Q: The target is serine acetyltransferase from Paraburkholderia, possibly a single domain of it: MSLWTRAKLCLIDNPRGSMMVGLYRLAHQASVKKRGLSGFNLIWAVPVLLGYKYLTELVLGYEIPAATKIGQGFRIHHGYGIVINKHAIFGKNVDIRHGVTVGCKMLTDGTQGPSPVIEDDVELGANSVIIGGITIGQGAKIGAAAVVTRDVPPRAVMIGNPARQIR

The starting nanobody, numbered sequentially along its chain, is: QVQLVETGGGSVQAGDSLTLSCAASERTISKYVMGWYRQVPGKEREPVAALRSRRGYTNYADSVEGRFTISRDNAKNTMYLRMSSLKPEDTAVYYCAAREFGSGDADYDYWGQGTQVTVSS

The predicted pose of the binder on its target:
Amino acid sequence: MSLWTRAKLCLIDNPRGSMMVGLYRLAHQASVKKRGLSGFNLIWAVPVLLGYKYLTELVLGYEIPAATKIGQGFRIHHGYGIVINKHAIFGKNVDIRHGVTVGCKMLTDGTQGPSPVIEDDVELGANSVIIGGITIGQGAKIGAAAVVTRDVPPRAVMIGNPARQIR
Amino acid sequence: QVQLVETGGGSVQAGDSLTLSCAASERTISKYVMGWYRQVPGKEREPVAALRSRRGYTNYADSVEGRFTISRDNAKNTMYLRMSSLKPEDTAVYYCAAREFGSGDADYDYWGQGTQVTVSS
Repeated sequence: MSLWTRAKLCLIDNPRGSMMVGLYRLAHQASVKKRGLSGFNLIWAVPVLLGYKYLTELVLGYEIPAATKIGQGFRIHHGYGIVINKHAIFGKNVDIRHGVTVGCKMLTDGTQGPSPVIEDDVELGANSVIIGGITIGQGAKIGAAAVVTRDVPPRAVMIGNPARQIR
Repeated sequence: QVQLVETGGGSVQAGDSLTLSCAASERTISKYVMGWYRQVPGKEREPVAALRSRRGYTNYADSVEGRFTISRDNAKNTMYLRMSSLKPEDTAVYYCAAREFGSGDADYDYWGQGTQVTVSS
């Protein structure tokens, strides 16, 4: 097997997910520098952020805002149709698949509530929905298409709509 | 049931700093998801800052990020809001709020009585 063929196979394994994470990491730096408030930072940071938003949302078909706080080791699998609210927090080593929604909801007093906290080592299954000011505990596994609107204990396995713990 | 008491409010000049405290009746406030809200008379109560988990994840409203810091001292059973670079628009009644982690509902169940913060230009 040629070295070229092996390199091509490595690029196929998770090239889209690796690119999406890389794009986010670069854009996140720009979002931090934009908050630094110098005119020089605005000259380069604003075009970078606009380019990131256009490329990811309109061309590549996902929404991972540059300002979102995402820990190291984030892995994206396939990645089409991911929609994340910028106020969500992701810990370390979180795996996320395509079609996942992580968002806020309105509180009972009519105000917009906070977004979810996804703790370390969580796996978010394809097309799952995580909504509200809830916490997904460390090491939890959210099953494909699960709809999670309540806190999830650490290491729990959740399935269904509404999601319930099966393990 | 936890009872929450806010202290530390007062009148200050724009640019000043002020630290609010929220004392909880229960000894182990680390069990709670806690946060600060504020309300200007005639407007809806709005979130300011939150301690989102036992691991210390925090959120801030866009209007206060970089200026306010939320923290917790479990030994003193107290949550704090350190407010710096205060502006006249930060004038409001500040409330602390709490819910137990895992209570099944994302809404806050327990609220303090509030403390007035006034920022003069």

A: The structures and changes in binding discussed here are all predictions, not measurements.

Q: Would ordering R99K+S103Y give me a better binder than I have now?

A: No, it is predicted to be worse. In CDR3, R99 hydrogen-bonds to the backbone of target G133 and forms a salt bridge with target D151, which S103 only grazes. The variant has no reliable placement on the target. Lysine may struggle to serve both of arginine's partners, or tyrosine may be too bulky. The starting design remains the reference.

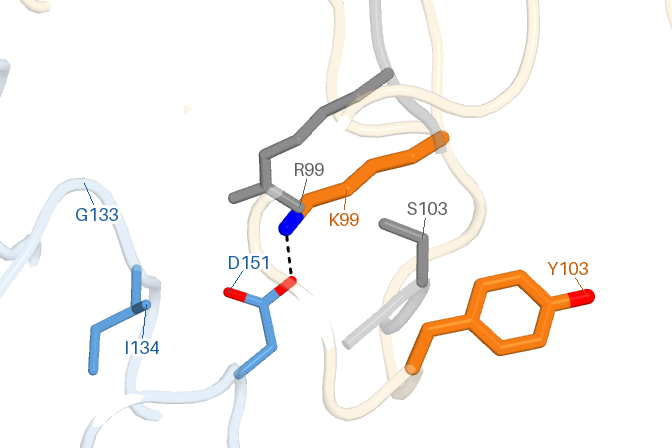
R99K+S103Y beside target G133, I134 and D151, with old side chains in gray, new ones in orange and target residues in blue. Only one of the repeated predictions is pictured each time, with dashes for its possible hydrogen bonds; the text follows the consensus of the predictions, so the two can differ.

Q: Does binding get worse or better with S53N+Y57K?

A: Much worse, the prediction says. In CDR2, Y57 lies against target I89, G91, V117 and E119 and hydrogen-bonds to target D120, while S53 is marginal. No dependable pose emerges. Losing the ring over that partly hydrophobic patch is a plausible cause, though S53N may contribute.

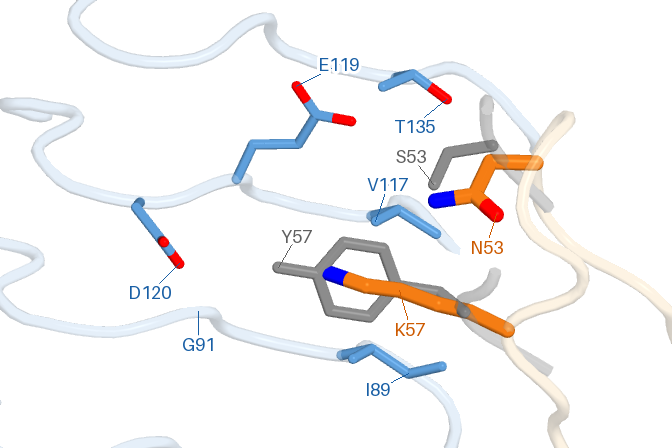
S53N+Y57K with target I89, G91, V117, E119, D120 and T135.

Q: Would A106D be preferred over the reference?

A: No, neither is predicted to bind better. A106 in CDR3 brushes target G133 and I134. Aspartate packs against G133 and hydrogen-bonds to its backbone, and binder R52 gains a bond to that backbone too. The cost of shedding water from a charged group may cancel these gains. The reference stays.

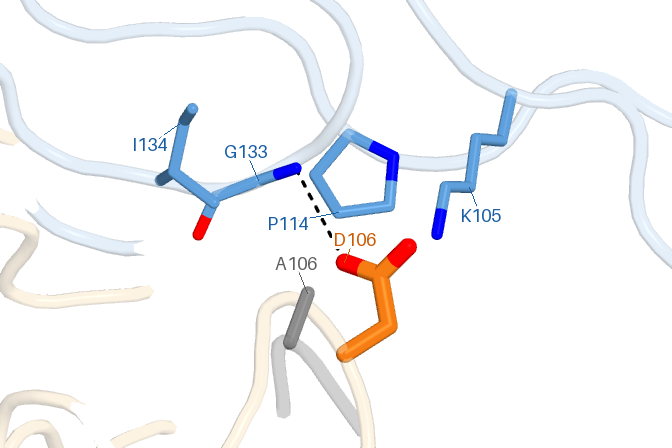
A106D with target K105, P114, G133 and I134.

Q: Is N59I+E100L a weaker or stronger partner for the target?

A: Weaker, by the prediction. N59 in CDR2 hydrogen-bonds to the backbone of target H87, and E100 in CDR3 sits at the fringe of target D151. Isoleucine's side chain cannot make that bond, but with both residues changed and the pose uncertain, the cause is unresolved.

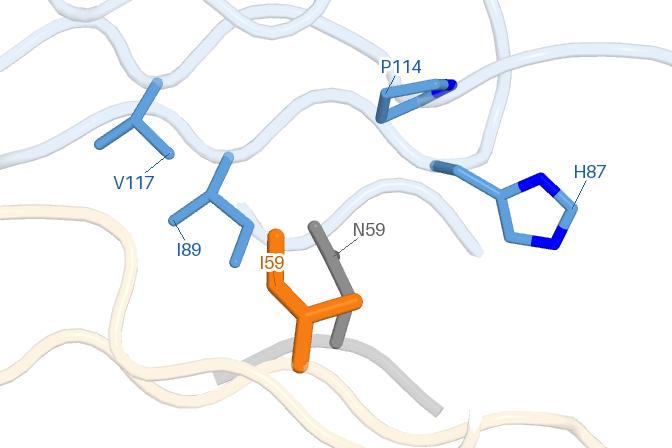
N59I with target H87, I89, P114 and V117.

Q: What does N59T+G104E do to affinity?

A: It leaves predicted affinity about the same. In CDR3, G104 hardly reaches target R150, whereas glutamate rests against it and forms a salt bridge. T59, however, gives up the bond to target H87 and only skims target I89. Elsewhere, binder S53 gains packing on target T135, and binder Y57 leaves target G91. Gains and losses may balance, and neither mutation is kept.

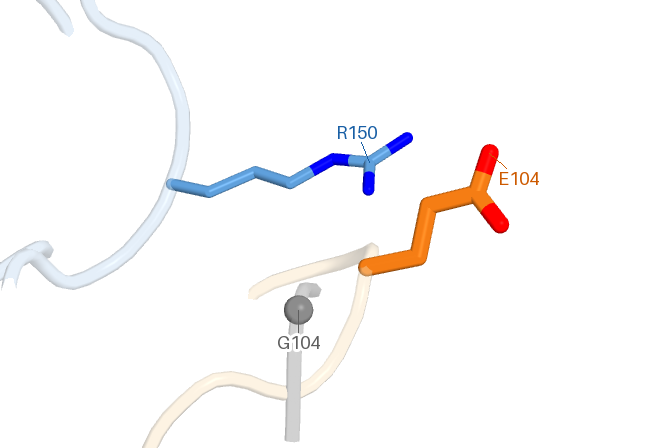
G104E with target R150.

Q: Would ordering R52L+F101P get me a better binder?

A: Yes, a better one is predicted. In CDR2, leucine keeps R52's packing against target P114, V117 and G133, without the hydrogen bonds to target S115 and T135. In CDR3, F101 rests on target T135 and D151, while proline scarcely meets D151.

The pose shifts. Binder Y37 bonds to the backbone of target Q112, binder R45 pairs with target D109, and binder D107 meets target L107. Binder R55 and Y57 lose their hydrogen bonds to target Q138 and D120. Leucine plausibly suits its largely nonpolar patch, but the credit cannot be divided. This becomes the reference.

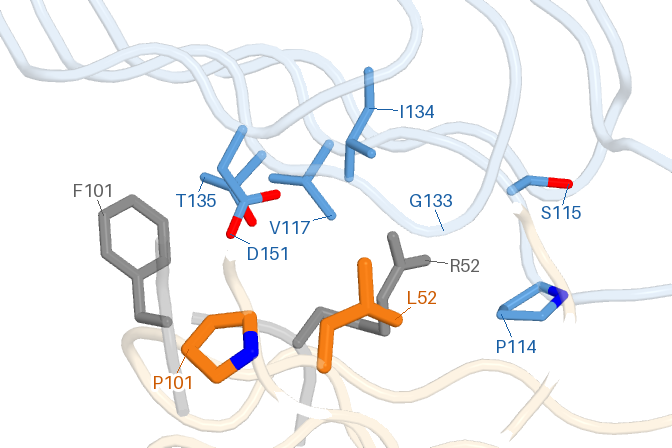
R52L+F101P with target P114, S115, V117, G133, I134, T135 and D151.

Q: Is binding worse or better with R55K+S103G+A106D?

A: Better, as modelled. K55 in CDR2 lies against target E119, as arginine does. S103 only brushes target T149 and R150, but glycine makes a backbone-to-backbone hydrogen bond with target D151, perhaps helped by its flexibility. D106 turns a glancing contact with target K105 into a salt bridge.

The pose moves again, trading the new contacts of binder Y37, R45 and D107 for framework contacts from E44, P47 and D62 to target T108, P114 and H87, respectively. A106D is neutral by itself in the starting design, so any benefit here may depend on context. All three mutations enter the reference.

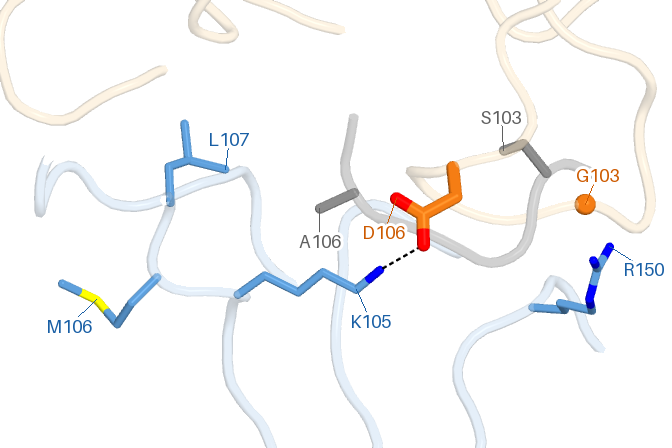
S103G+A106D with target K105, M106, L107 and R150.

Q: Would G103D+D107Q be preferred over the reference?

A: No, the reference is predicted to bind far better. D103 keeps the backbone bond to target D151 and gains a salt bridge with target R150, while binder D107's bridge to R150 becomes a hydrogen bond from glutamine. Other salt bridges appear, and binder E44 loses its bond to target T108. The contacts do not explain so large a drop, though replacing glycine could strain the loop.

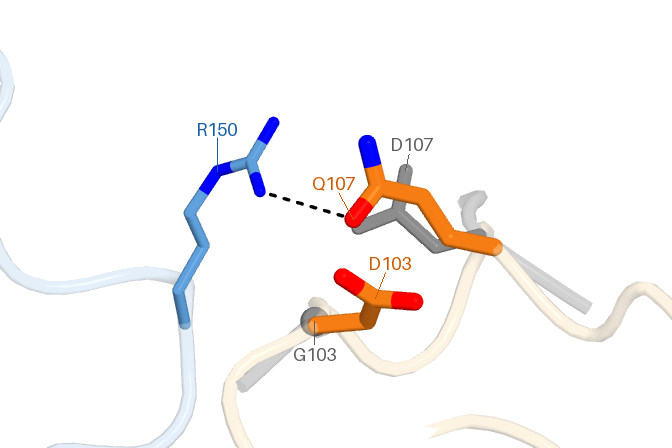
G103D+D107Q with target R150.

Q: Is L52S+S53G a weaker or stronger partner?

A: Weaker, it appears from the prediction. L52 packs against target V117 and G133, whereas serine only grazes target V117 and T135. Glycine at 53 loses what little contact serine makes there. Removing leucine's nonpolar bulk seems the likelier cause, although a looser CDR2 could also matter. The reference holds.

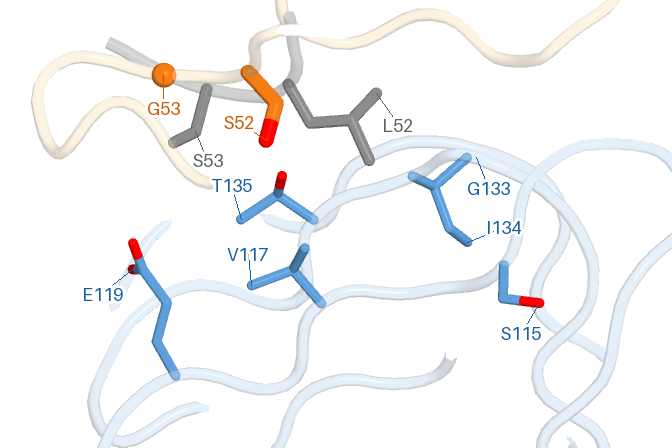
L52S+S53G with target S115, V117, E119, G133, I134 and T135.

Q: What does T28S+R54E do to affinity?

A: It raises predicted affinity. Neither position 28 in CDR1 nor 54 in CDR2 makes lasting contact with the target, before or after, and binder D62 even loses its packing on target H87. The contacts leave the gain unexplained. Both mutations are carried forward.

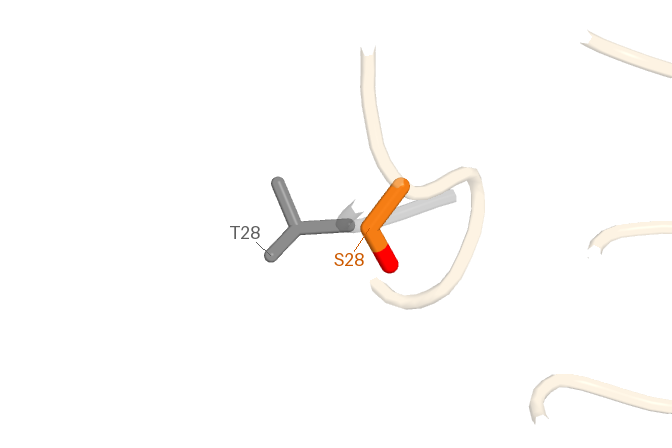
T28S, with no target residue close enough to be drawn.

Q: Would I have a better binder if I ordered N59R+D107R?

A: No, a far worse one is expected. In the reference, N59 rests on target P114 and bonds to the backbone of target S115, and D107 pairs with target R150. The variant finds no convincing pose. Arginine at 107 would face a like charge, a plausible penalty, but arginine at 59 may also fit poorly.

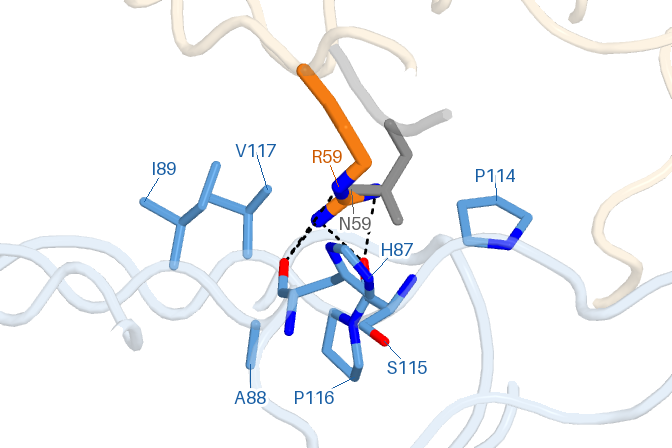
N59R with target H87, A88, I89, P114, S115, P116 and V117.

Q: Does binding get worse or better with K55F+P101G+D105L?

A: Far worse, in the prediction. K55 forms a salt bridge with target E119, and P101 is peripheral. Binder D105, in CDR3, packs against target K105 and G132 and bonds to the backbone of target G133. The variant cannot be placed reliably. Nonpolar side chains at 55 and 105 cannot supply those polar interactions, and glycine may loosen CDR3, so any of the three could be responsible.

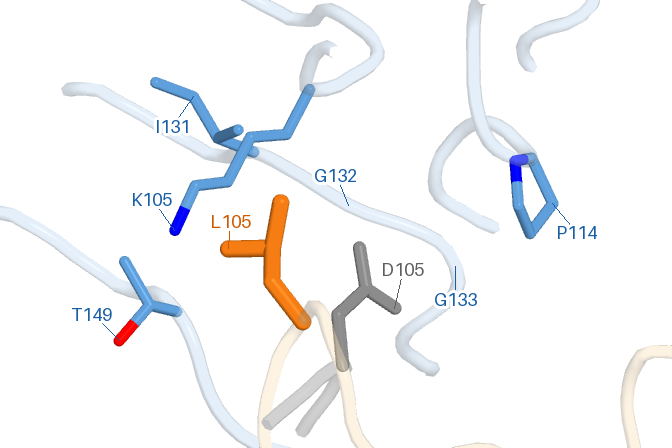
D105L with target K105, P114, I131, G132, G133 and T149.

Q: Would N59W be preferred over the reference?

A: Yes, it is predicted to bind better. Tryptophan gives up asparagine's bond to the backbone of target S115, but extends the packing from target P114 to H87 and G113 as well. A broad, flat ring appears to suit this stretch of loop, and here the gain belongs to a single mutation. W59 joins the reference.

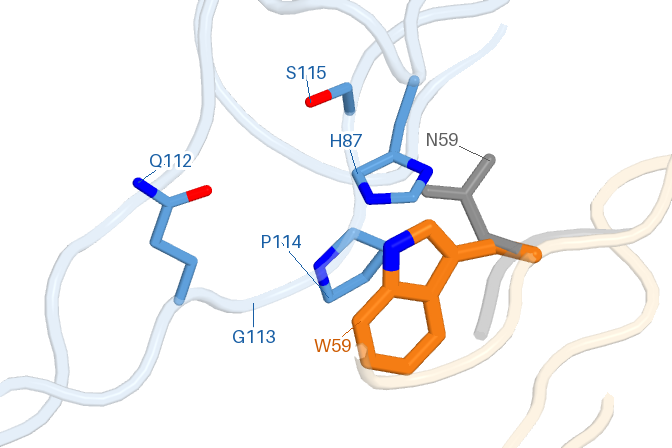
N59W with target H87, Q112, G113, P114 and S115.

Q: Is Y57F a weaker or stronger partner?

A: Weaker, as computed. Both rings lie against target I89 and V117, so the contacts do not account for the loss. Tyrosine's hydroxyl seems to matter, perhaps through water or the nearby target E119, although it makes no evident hydrogen bond in this pose. Y57 stays.

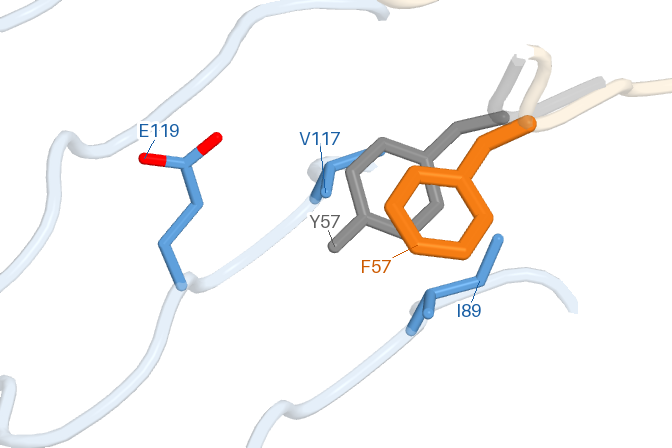
Y57F with target I89, V117 and E119.

Q: What does L52E do to affinity?

A: It sharply reduces predicted affinity. L52 packs against target V117 and G133, and its backbone bonds to target T135. Glutamate loses these interactions and merely brushes T135, and new packing of binder Y57 on target E119 does not compensate. A charged group seems ill suited to this nonpolar spot, consistent with leucine faring better than arginine or serine in the paired mutations.

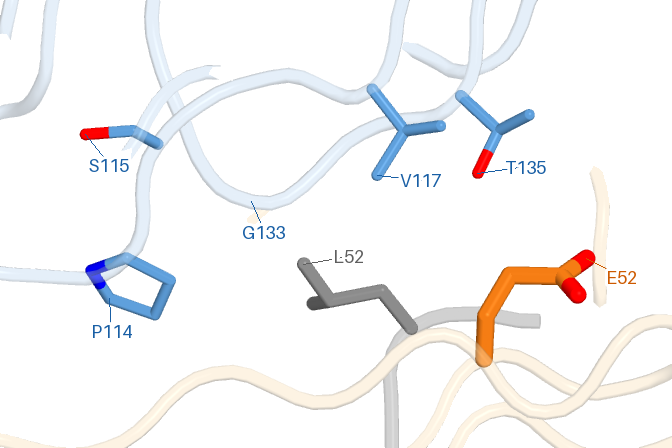
L52E with target P114, S115, V117, G133 and T135.

Q: Which design comes out best overall?

A: The one carrying T28S+R52L+R54E+R55K+N59W+F101P+S103G+A106D. It is predicted to bind far better than the start, with a confidently modelled interface. Its sequence is: QVQLVETGGGSVQAGDSLTLSCAASERSISKYVMGWYRQVPGKEREPVAALLSEKGYTWYADSVEGRFTISRDNAKNTMYLRMSSLKPEDTAVYYCAAREPGGGDDDYDYWGQGTQVTVSS

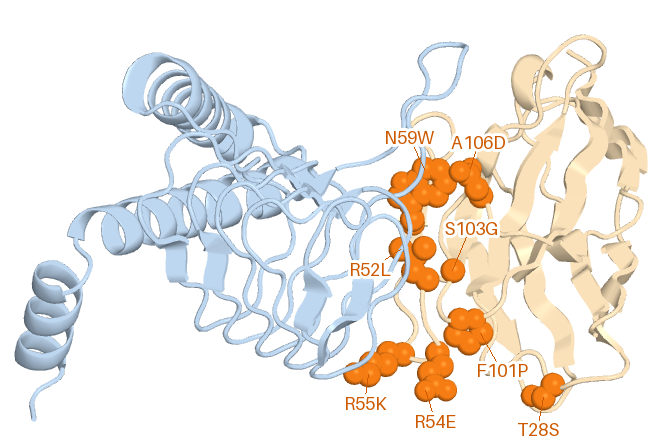
The whole final complex, with the target in pale blue, the binder in pale orange and side chains that differ from the start as orange spheres.

Q: What does this target want from a binder?

A: The predictions favor nonpolar and aromatic packing from CDR2 against the target's loops: leucine at 52 on V117 and G133, tyrosine at 57 on I89 and V117, and tryptophan at 59 on H87, G113 and P114. Single mutations support each of these choices.

Around that core, they favor complementary charges, though the evidence comes mostly from combined mutations. Binder K55 pairs with target E119, R99 with target D151, D106 with target K105, D107 with target R150, and framework D62 with target K86. Binder D105 bonds to the backbone of target G133, while glycines at 102 and 103 bond through their backbones to target D151. Framework E44 and P47 add contacts with target T108 and L107.

The predictions argue against glutamate at binder position 52 and against removing the hydroxyl of Y57. Less directly, they discourage shrinking L52, replacing G103, or giving up the charges of K55, R99, D105 and D107. Extra hydrogen bonds or salt bridges do not by themselves ensure better predicted binding.